# Nanobody variants against a bacterial nucleotide-binding protein

The target is a bacterial nucleotide-binding protein.

Target sequence: MITSVDTNIILDLLIPGEPFSESSKVLLDRHLAKGKLIICEVVFAELAAGFPTEEELGCFLADTGMKVVSSNDRALFLAGSRWAEYSRRSARSRLLCGKCGHAFEVSCPECGTILGKRLHVLADFLIGAHALVQADCLLSRDLGLYRTYFADLKVVNSI

Starting nanobody, numbered sequentially along the chain: DVQLVESGGGLVQPGGSLRLSCAASGDISSFDAMGWYRQAPGKQRELVATIARKGSTHYADSVKGRFTISRDNAKNTVYLQMNSLRPEDTAVYYCNAEDTDDEGLEIEYWGQGTLVTVSS

The two are predicted to dock like this:
Amino acid sequence: MITSVDTNIILDLLIPGEPFSESSKVLLDRHLAKGKLIICEVVFAELAAGFPTEEELGCFLADTGMKVVSSNDRALFLAGSRWAEYSRRSARSRLLCGKCGHAFEVSCPECGTILGKRLHVLADFLIGAHALVQADCLLSRDLGLYRTYFADLKVVNSI
Amino acid sequence: DVQLVESGGGLVQPGGSLRLSCAASGDISSFDAMGWYRQAPGKQRELVATIARKGSTHYADSVKGRFTISRDNAKNTVYLQMNSLRPEDTAVYYCNAEDTDDEGLEIEYWGQGTLVTVSS
């Protein structure tokens, strides 16, 4: 079984006192025991913000049994396609809550232009598409966008 | 709701072969994974083999190259072909299925087990 891992699961291991640290550790150990753990390049980049050197991040990934598998062209195209669907639905510049997927709008107080946050959401689409194309499931605590735009993706957050 | 029934266990000589079957009461094509575990007397239950929904397989080092997991979605059945059997393969073999609910909770189902004895 090939399991892709989202950043929030990995951060649960790295943050002292995190309430999800034990459940995320059990979830990772279980999936590693039955196959491979992979991360995409976007997850790698997000983790890099918390590591002082590339070598230290590389050692962490080696110690935890996670391997970087770059997104292929199918995953990248799928990410763009699902993101385009999101963009059409947010033509009114709606934002999505990363936790529950609730849509809301924000306006500029000076000109009334409705604002959007497409770049942050694009990262989630890249992670979801990579997992759907190149893995069997995704480990993530957040179901939000995946529930709406990746209903065909198996997302596991607990045992 | 999901019931797993193992069959095909028995007594076999060292170097022999057996094929285990696990029939499911539900549609196996939707499970995240199915697999086989075994428990020898006085030992902990250990993973033998798994097959994911998309077809990727994984084997314990002790059985790699000798055992083959496969499934038939039309028959709702998963198989374990065991070749070149050794006395240390003697155990109760359990079928396992895994699924994920709408909240992201992983759920396991277990069969009752079938005994495999490898003895001269």

All structures and binding outcomes here are computed predictions, and none has been measured.

## 1. S56Q

The nanobody's S56, in CDR2, hydrogen-bonds to target D136. Here S56Q sharply lowers predicted binding. Glutamine rests against target I2 but misses D136, probably because its longer side chain carries the amide past the carboxylate.

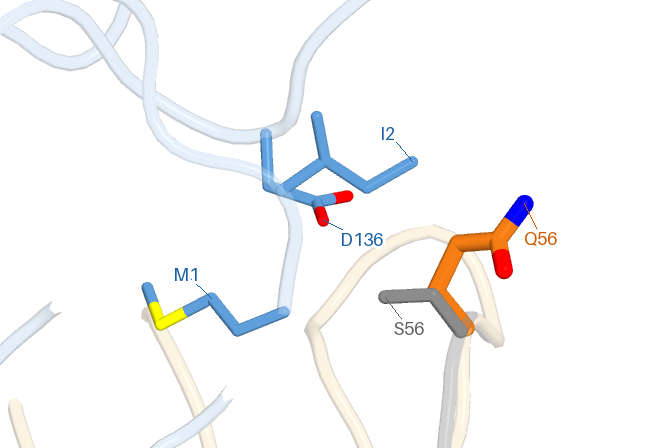
S56Q beside target M1, I2 and D136, with the old side chain gray, the new one orange and target residues blue. The close-ups each come from a single predicted structure, whose polar contacts are dashed; some don't hold up in repeat predictions, and the text doesn't count them.

## 2. T50I+E106D

In CDR2, T50 only grazes target K34. In CDR3, E106 forms salt bridges with target R30 and K34, hydrogen-bonds to H31, lies against V156 and pairs backbones with S158. T50I+E106D is strongly unfavorable for modelled binding. No reliable pose emerges. Aspartate may be too short to reach glutamate's partners, although T50I could also be responsible.

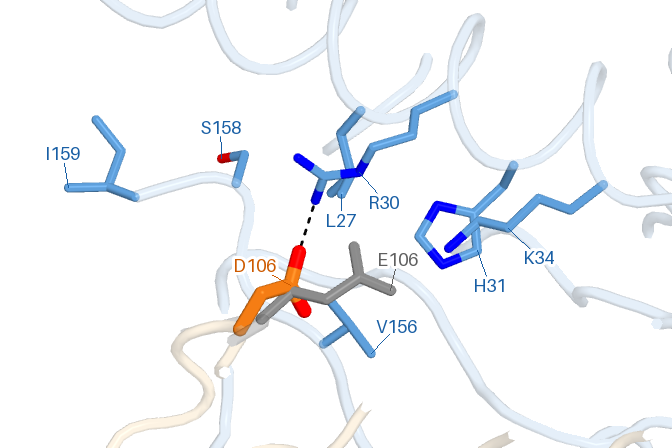
E106D among target R30, H31, K34, V156 and S158.

## 3. T50Y+G104T

T50 again starts from its marginal contact with target K34, while G104 in CDR3 makes backbone hydrogen bonds with target N157 and S158. With T50Y+G104T, the binder's predicted affinity falls steeply. The complex cannot be modelled with confidence. A branched threonine may distort the backbone pairing, or tyrosine may crowd position 50.

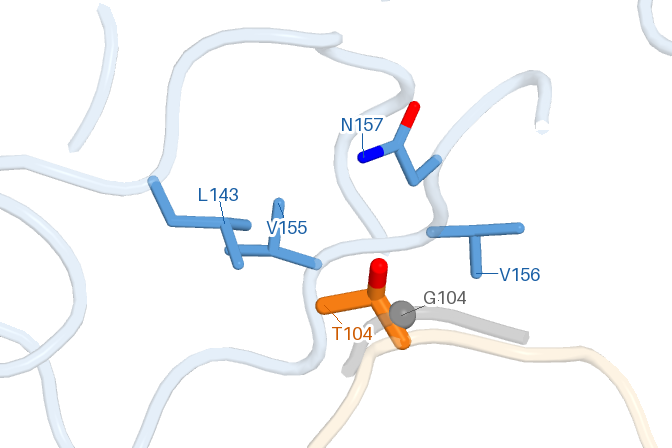
G104T near target L143, V155, V156 and N157.

## 4. K54Y

K54 in CDR2 hydrogen-bonds to the backbone of target L132 and A135 and leans on D136. The sequence containing K54Y is predicted to bind much more loosely. It has no dependable pose, which suggests that a rigid aromatic ring fits poorly where a slender, flexible lysine lay.

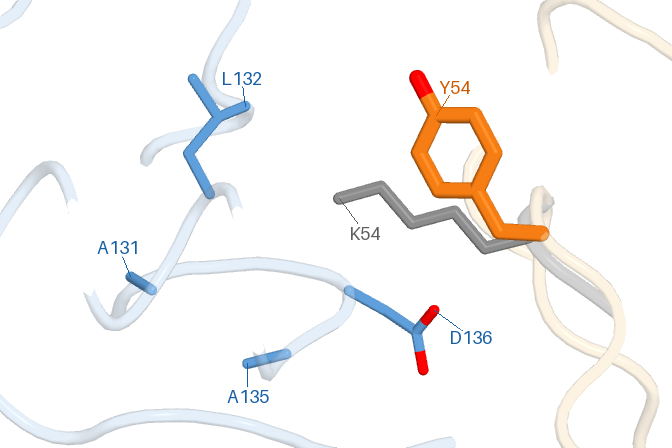
K54Y beside target L132, A135 and D136.

## 5. S56H+E103S

S56 bonds to target D136, and E103 in CDR3 uses its backbone to bond to target N157. S56H+E103S is probably tighter than the parent sequence in the model, and both mutations carry forward. Histidine keeps the D136 bond that glutamine lost and adds packing against I2 and D136. Serine preserves the N157 bond. The new contacts point to histidine, but the two effects are not separated.

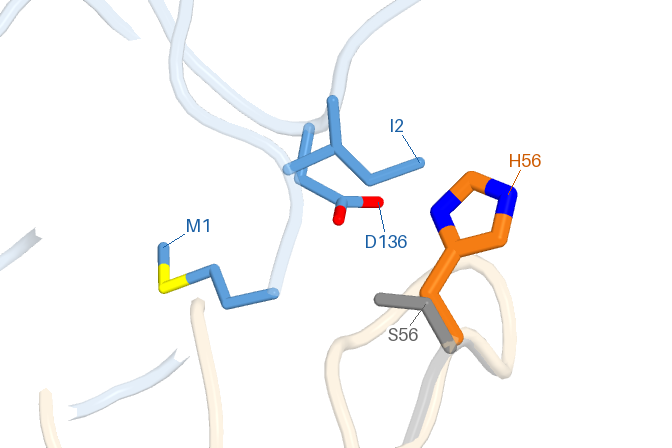
S56H with target M1, I2 and D136.

## 6. S30I+A52I+T100P+S103D

S30 in CDR1 skims target K154, and A52 in CDR2 sits against M1 and D136. In CDR3, T100 contacts target V156 and S103 bonds to N157. Here the four mutations greatly reduce predicted binding. No convincing pose remains to explain why, though proline could bend CDR3 out of shape and branched isoleucine could crowd position 52.

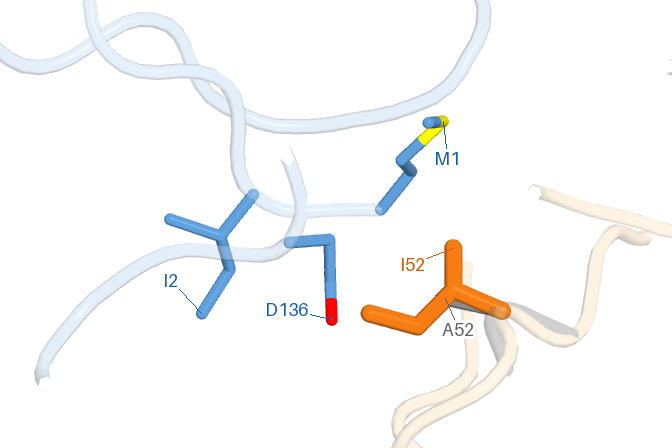
A52I near target M1, I2 and D136, with the variant superimposed on the parent's pose.

## 7. A52D+K54W

A52 touches target M1 and D136, while K54 bonds to the backbone of L132 and A135. A52D+K54W is highly unfavorable for predicted binding. The model finds no settled arrangement. Aspartate would put a negative charge beside D136, and tryptophan repeats the aromatic bulk of K54Y, so either could be the cause.

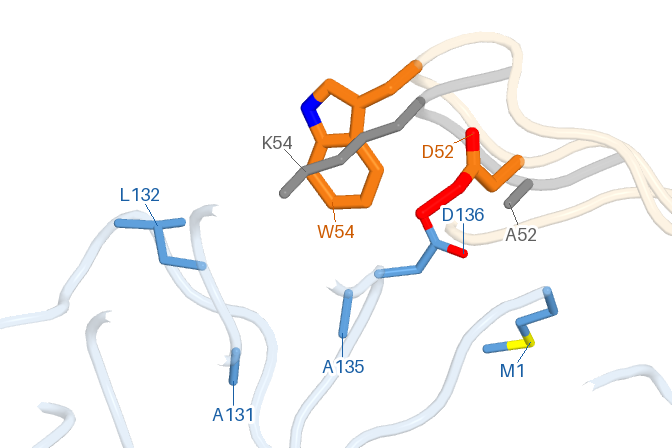
A52D and K54W near target M1, L132, A135 and D136.

## 8. T50D+A52M+H56N+T100I

In the current parent, T50 bonds to the backbone of target K34, A52 contacts M1 and D136, H56 engages I2 and D136, and T100 rests on V156. Where these four mutations are made, predicted affinity climbs, and all four join the parent sequence.

D50 now bonds to the backbone of target M1, M52 covers M1 and D136, and N56 retains the D136 bond. I100 spans K154 and V156, plausibly offering a better nonpolar surface than threonine. The binder's H58 leaves K34 to pack against M1 and I2 and bond to D136. K54 gives up its bonds to L132 and A135, so these appear dispensable. No single mutation can take the credit.

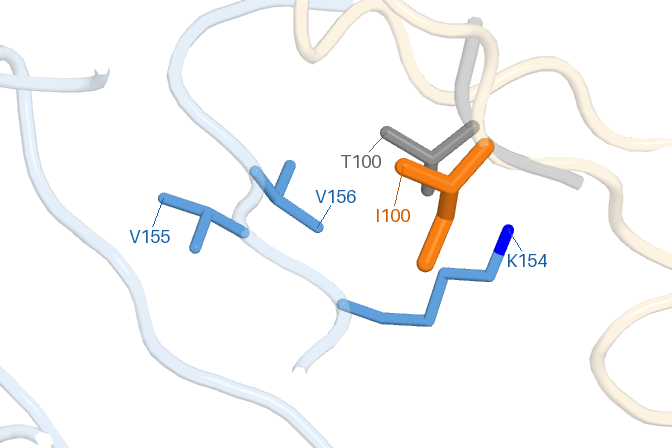
T100I against target K154, V155 and V156.

## 9. D50Y+D102H+S103G+L105R

D50 bonds to target M1. In CDR3, D102 brushes target L143 and R147, S103 bonds to N157, and L105 lies against S158 and I159. The sequence containing these four mutations is expected to bind far more loosely.

Y50 loses the M1 bond and merely grazes K34. H102 makes a backbone bond to R147, G103 keeps the N157 bond, and R105 packs against I159 and bonds to its backbone. The binder's G104 loses its pairing with S158, and E106 trades packing on H31 for R30. The new bonds probably cannot repay the losses at M1 and S158.

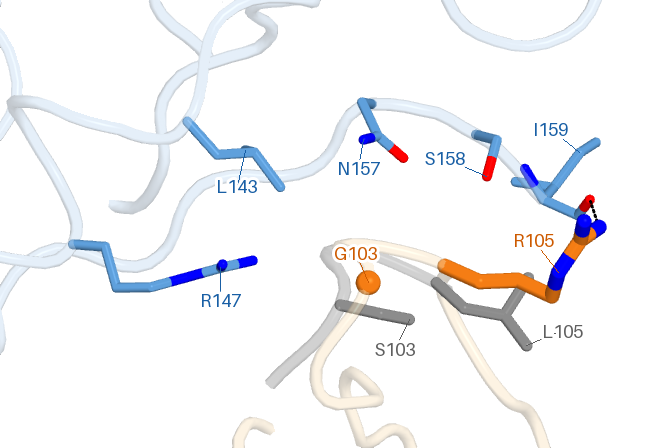
L105R and S103G near target N157, S158 and I159.

## 10. E106L

E106 bridges to target R30 and K34, bonds to H31 and the S158 backbone, and packs against H31, V156 and I159. E106L is probably much looser than the parent sequence, according to the prediction. No credible pose survives. Leucine could supply packing but no salt bridges or side-chain hydrogen bonds, so this basic patch seems to need the carboxylate.

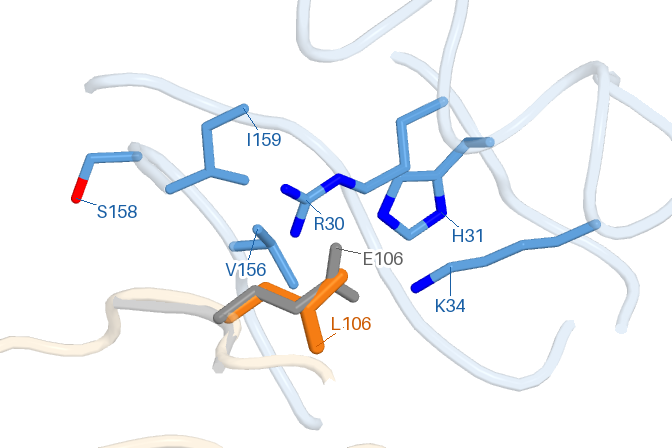
E106L among target R30, H31, K34 and V156, with the variant overlaid on the parent's pose.

## 11. A33S+N56D+E98L+G104F

A33 in CDR1 lies at the edge of target M1, and N56 bonds to D136. In CDR3, E98 forms a salt bridge with target K34, and G104 pairs with N157 and S158. Here the combination lowers predicted binding severely. Its placement on the target is uncertain. Possible causes include repulsion between D56 and target D136, loss of a polar partner for K34, and phenylalanine's bulk at the backbone pairing.

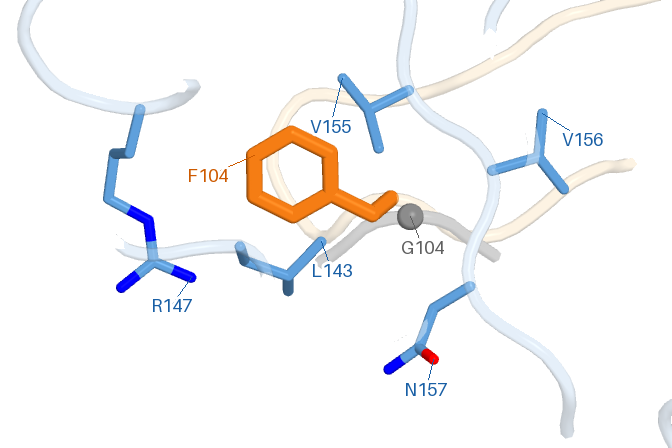
G104F near target L143, R147, V155, V156 and N157.

## 12. E98T

E98 makes a salt bridge with target K34. E98T is favorable for predicted binding and enters the parent sequence. Threonine both hydrogen-bonds to K34 and packs against it. The binder's I100 gains a backbone bond to K154, while E106 loses its bridge to K34. A compact polar residue may let CDR3 settle better, outweighing the lost charge pairs.

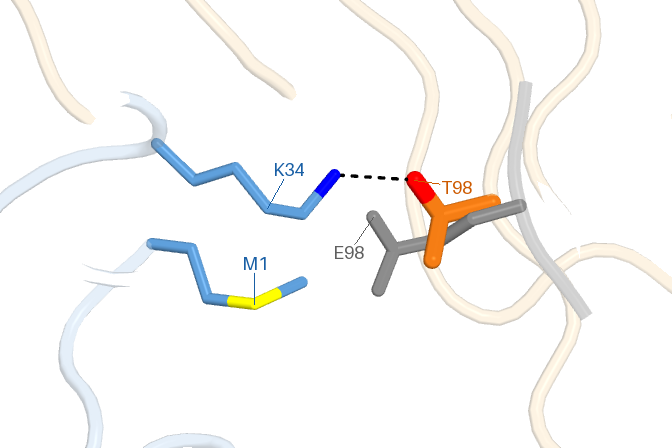
E98T beside target M1 and K34.

## 13. I100V+D102K+G104S+L105I

I100 bonds to target K154 and covers K154 and V156, while D102 scarcely reaches L143 and R147. G104 pairs with target N157 and S158, and L105 contacts S158 and I159. With these four mutations, computed affinity drops a long way.

Valine hardly reaches K154 or V156, and K102 finds no stable partner. S104 touches L143 and bonds to the V155 backbone, keeping its pairing with N157 but not S158. I105 packs against N157 and I159. The binder's T98 and S103 lose their bonds to K34 and N157. CDR3 appears to have shifted, at a cost unmet by E106 regaining K34 or by R53 in CDR2 moving clear of the like-charged K154.

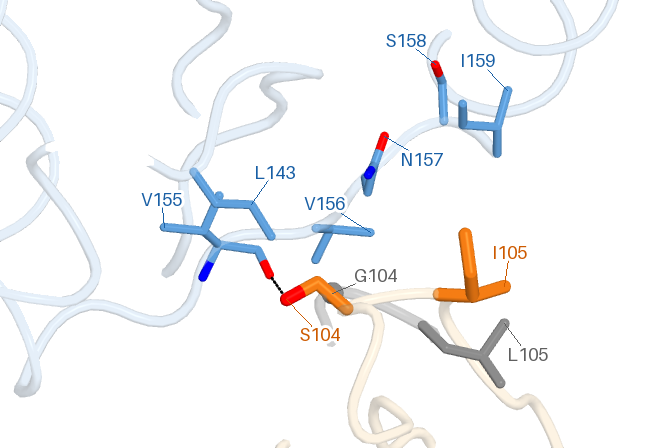
G104S and L105I near target L143, V155, N157, S158 and I159.

## 14. N56R+T98H+I100V+G104P

N56 bonds to target D136, T98 engages K34, I100 covers K154 and V156, and G104 pairs with N157 and S158. The sequence containing all four mutations is modelled as binding much more weakly. It yields no trustworthy pose. Proline is one suspect, since it lacks an amide hydrogen and restricts the backbone, but three other contact residues change with it.

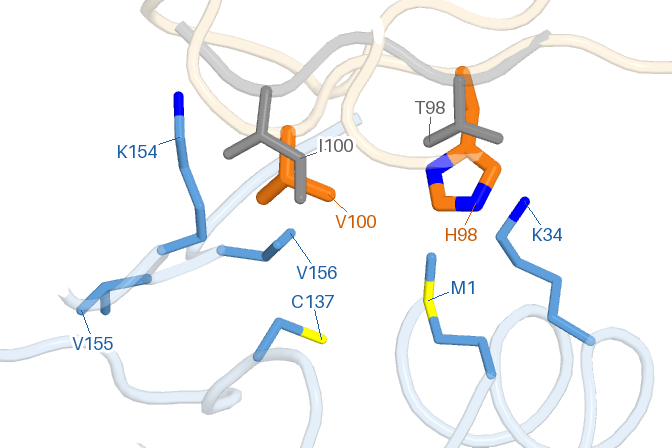
I100V and T98H near target K34, K154 and V156, with the variant placed on the parent's pose.

## 15. M52A+H58N+S103E+E106Y

M52 and H58 both engage target M1 and D136, and H58 also touches I2. S103 bonds to target N157, while E106 contacts R30, H31, V156 and S158. This variant is probably far looser than the parent sequence in the model. No firm pose is found. A52 and E103 were tolerated in the starting design, so suspicion falls more on losing the H58 ring or the E106 carboxylate.

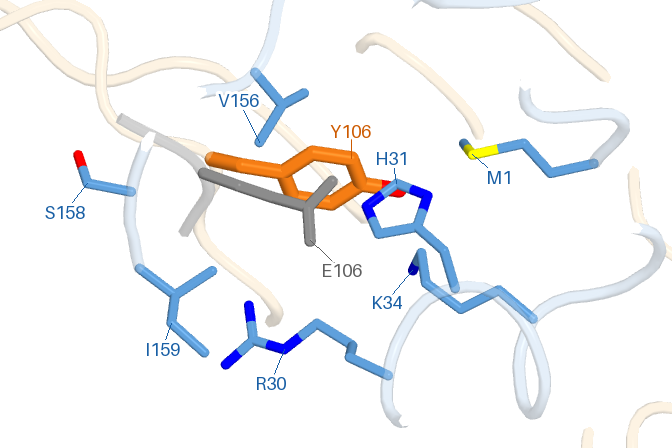
E106Y among target R30, H31, K34 and S158, with the variant superimposed on the parent's pose.

## The final design

The best sequence is variant 12, which carries T50D+A52M+S56N+E98T+T100I+E103S relative to the start. It is predicted to bind far better than the starting nanobody, with a confidently modelled interface.

Final sequence: DVQLVESGGGLVQPGGSLRLSCAASGDISSFDAMGWYRQAPGKQRELVADIMRKGNTHYADSVKGRFTISRDNAKNTVYLQMNSLRPEDTAVYYCNATDIDDSGLEIEYWGQGTLVTVSS

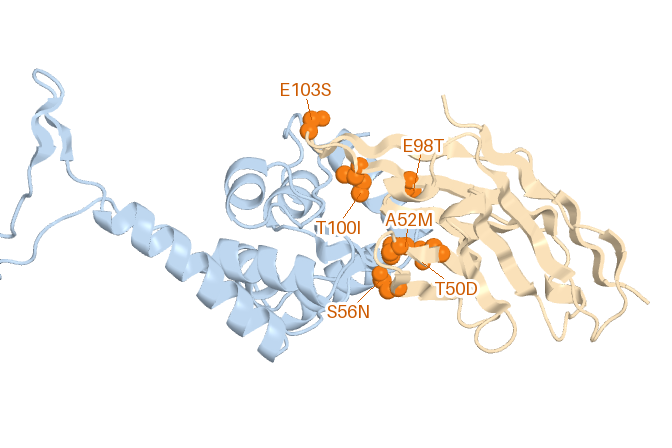
The whole final complex, with the target pale blue, the binder pale orange and side chains that differ from the start as orange spheres.

## What this target wants

The predictions favor a CDR3 whose backbone pairs with target N157 and S158, with glycine at binder position 104 and leucine at 105 against I159. Every variant replacing G104 fares much worse, though always alongside other mutations. Glutamate at 106, facing target R30 and H31, is the best-supported side-chain requirement, and E108 adds salt bridges to R30 and K34. Target K34 suits a compact polar threonine at 98, with framework Y37 packing alongside. Isoleucine at 100 covers K154 and V156, while the binder's D32 complements the charge of K154.

In CDR2, the models favor a hydrogen-bond donor at 56 that can reach target D136, as serine, histidine and asparagine do. D50, M52 and H58 gather around target M1, although their individual contributions remain unresolved. The predictions argue against glutamine at 56, aromatic bulk at 54 and loss of the carboxylate at 106 and, more tentatively, against tyrosine at 50 or acidic residues at 52 and 56 beside D136.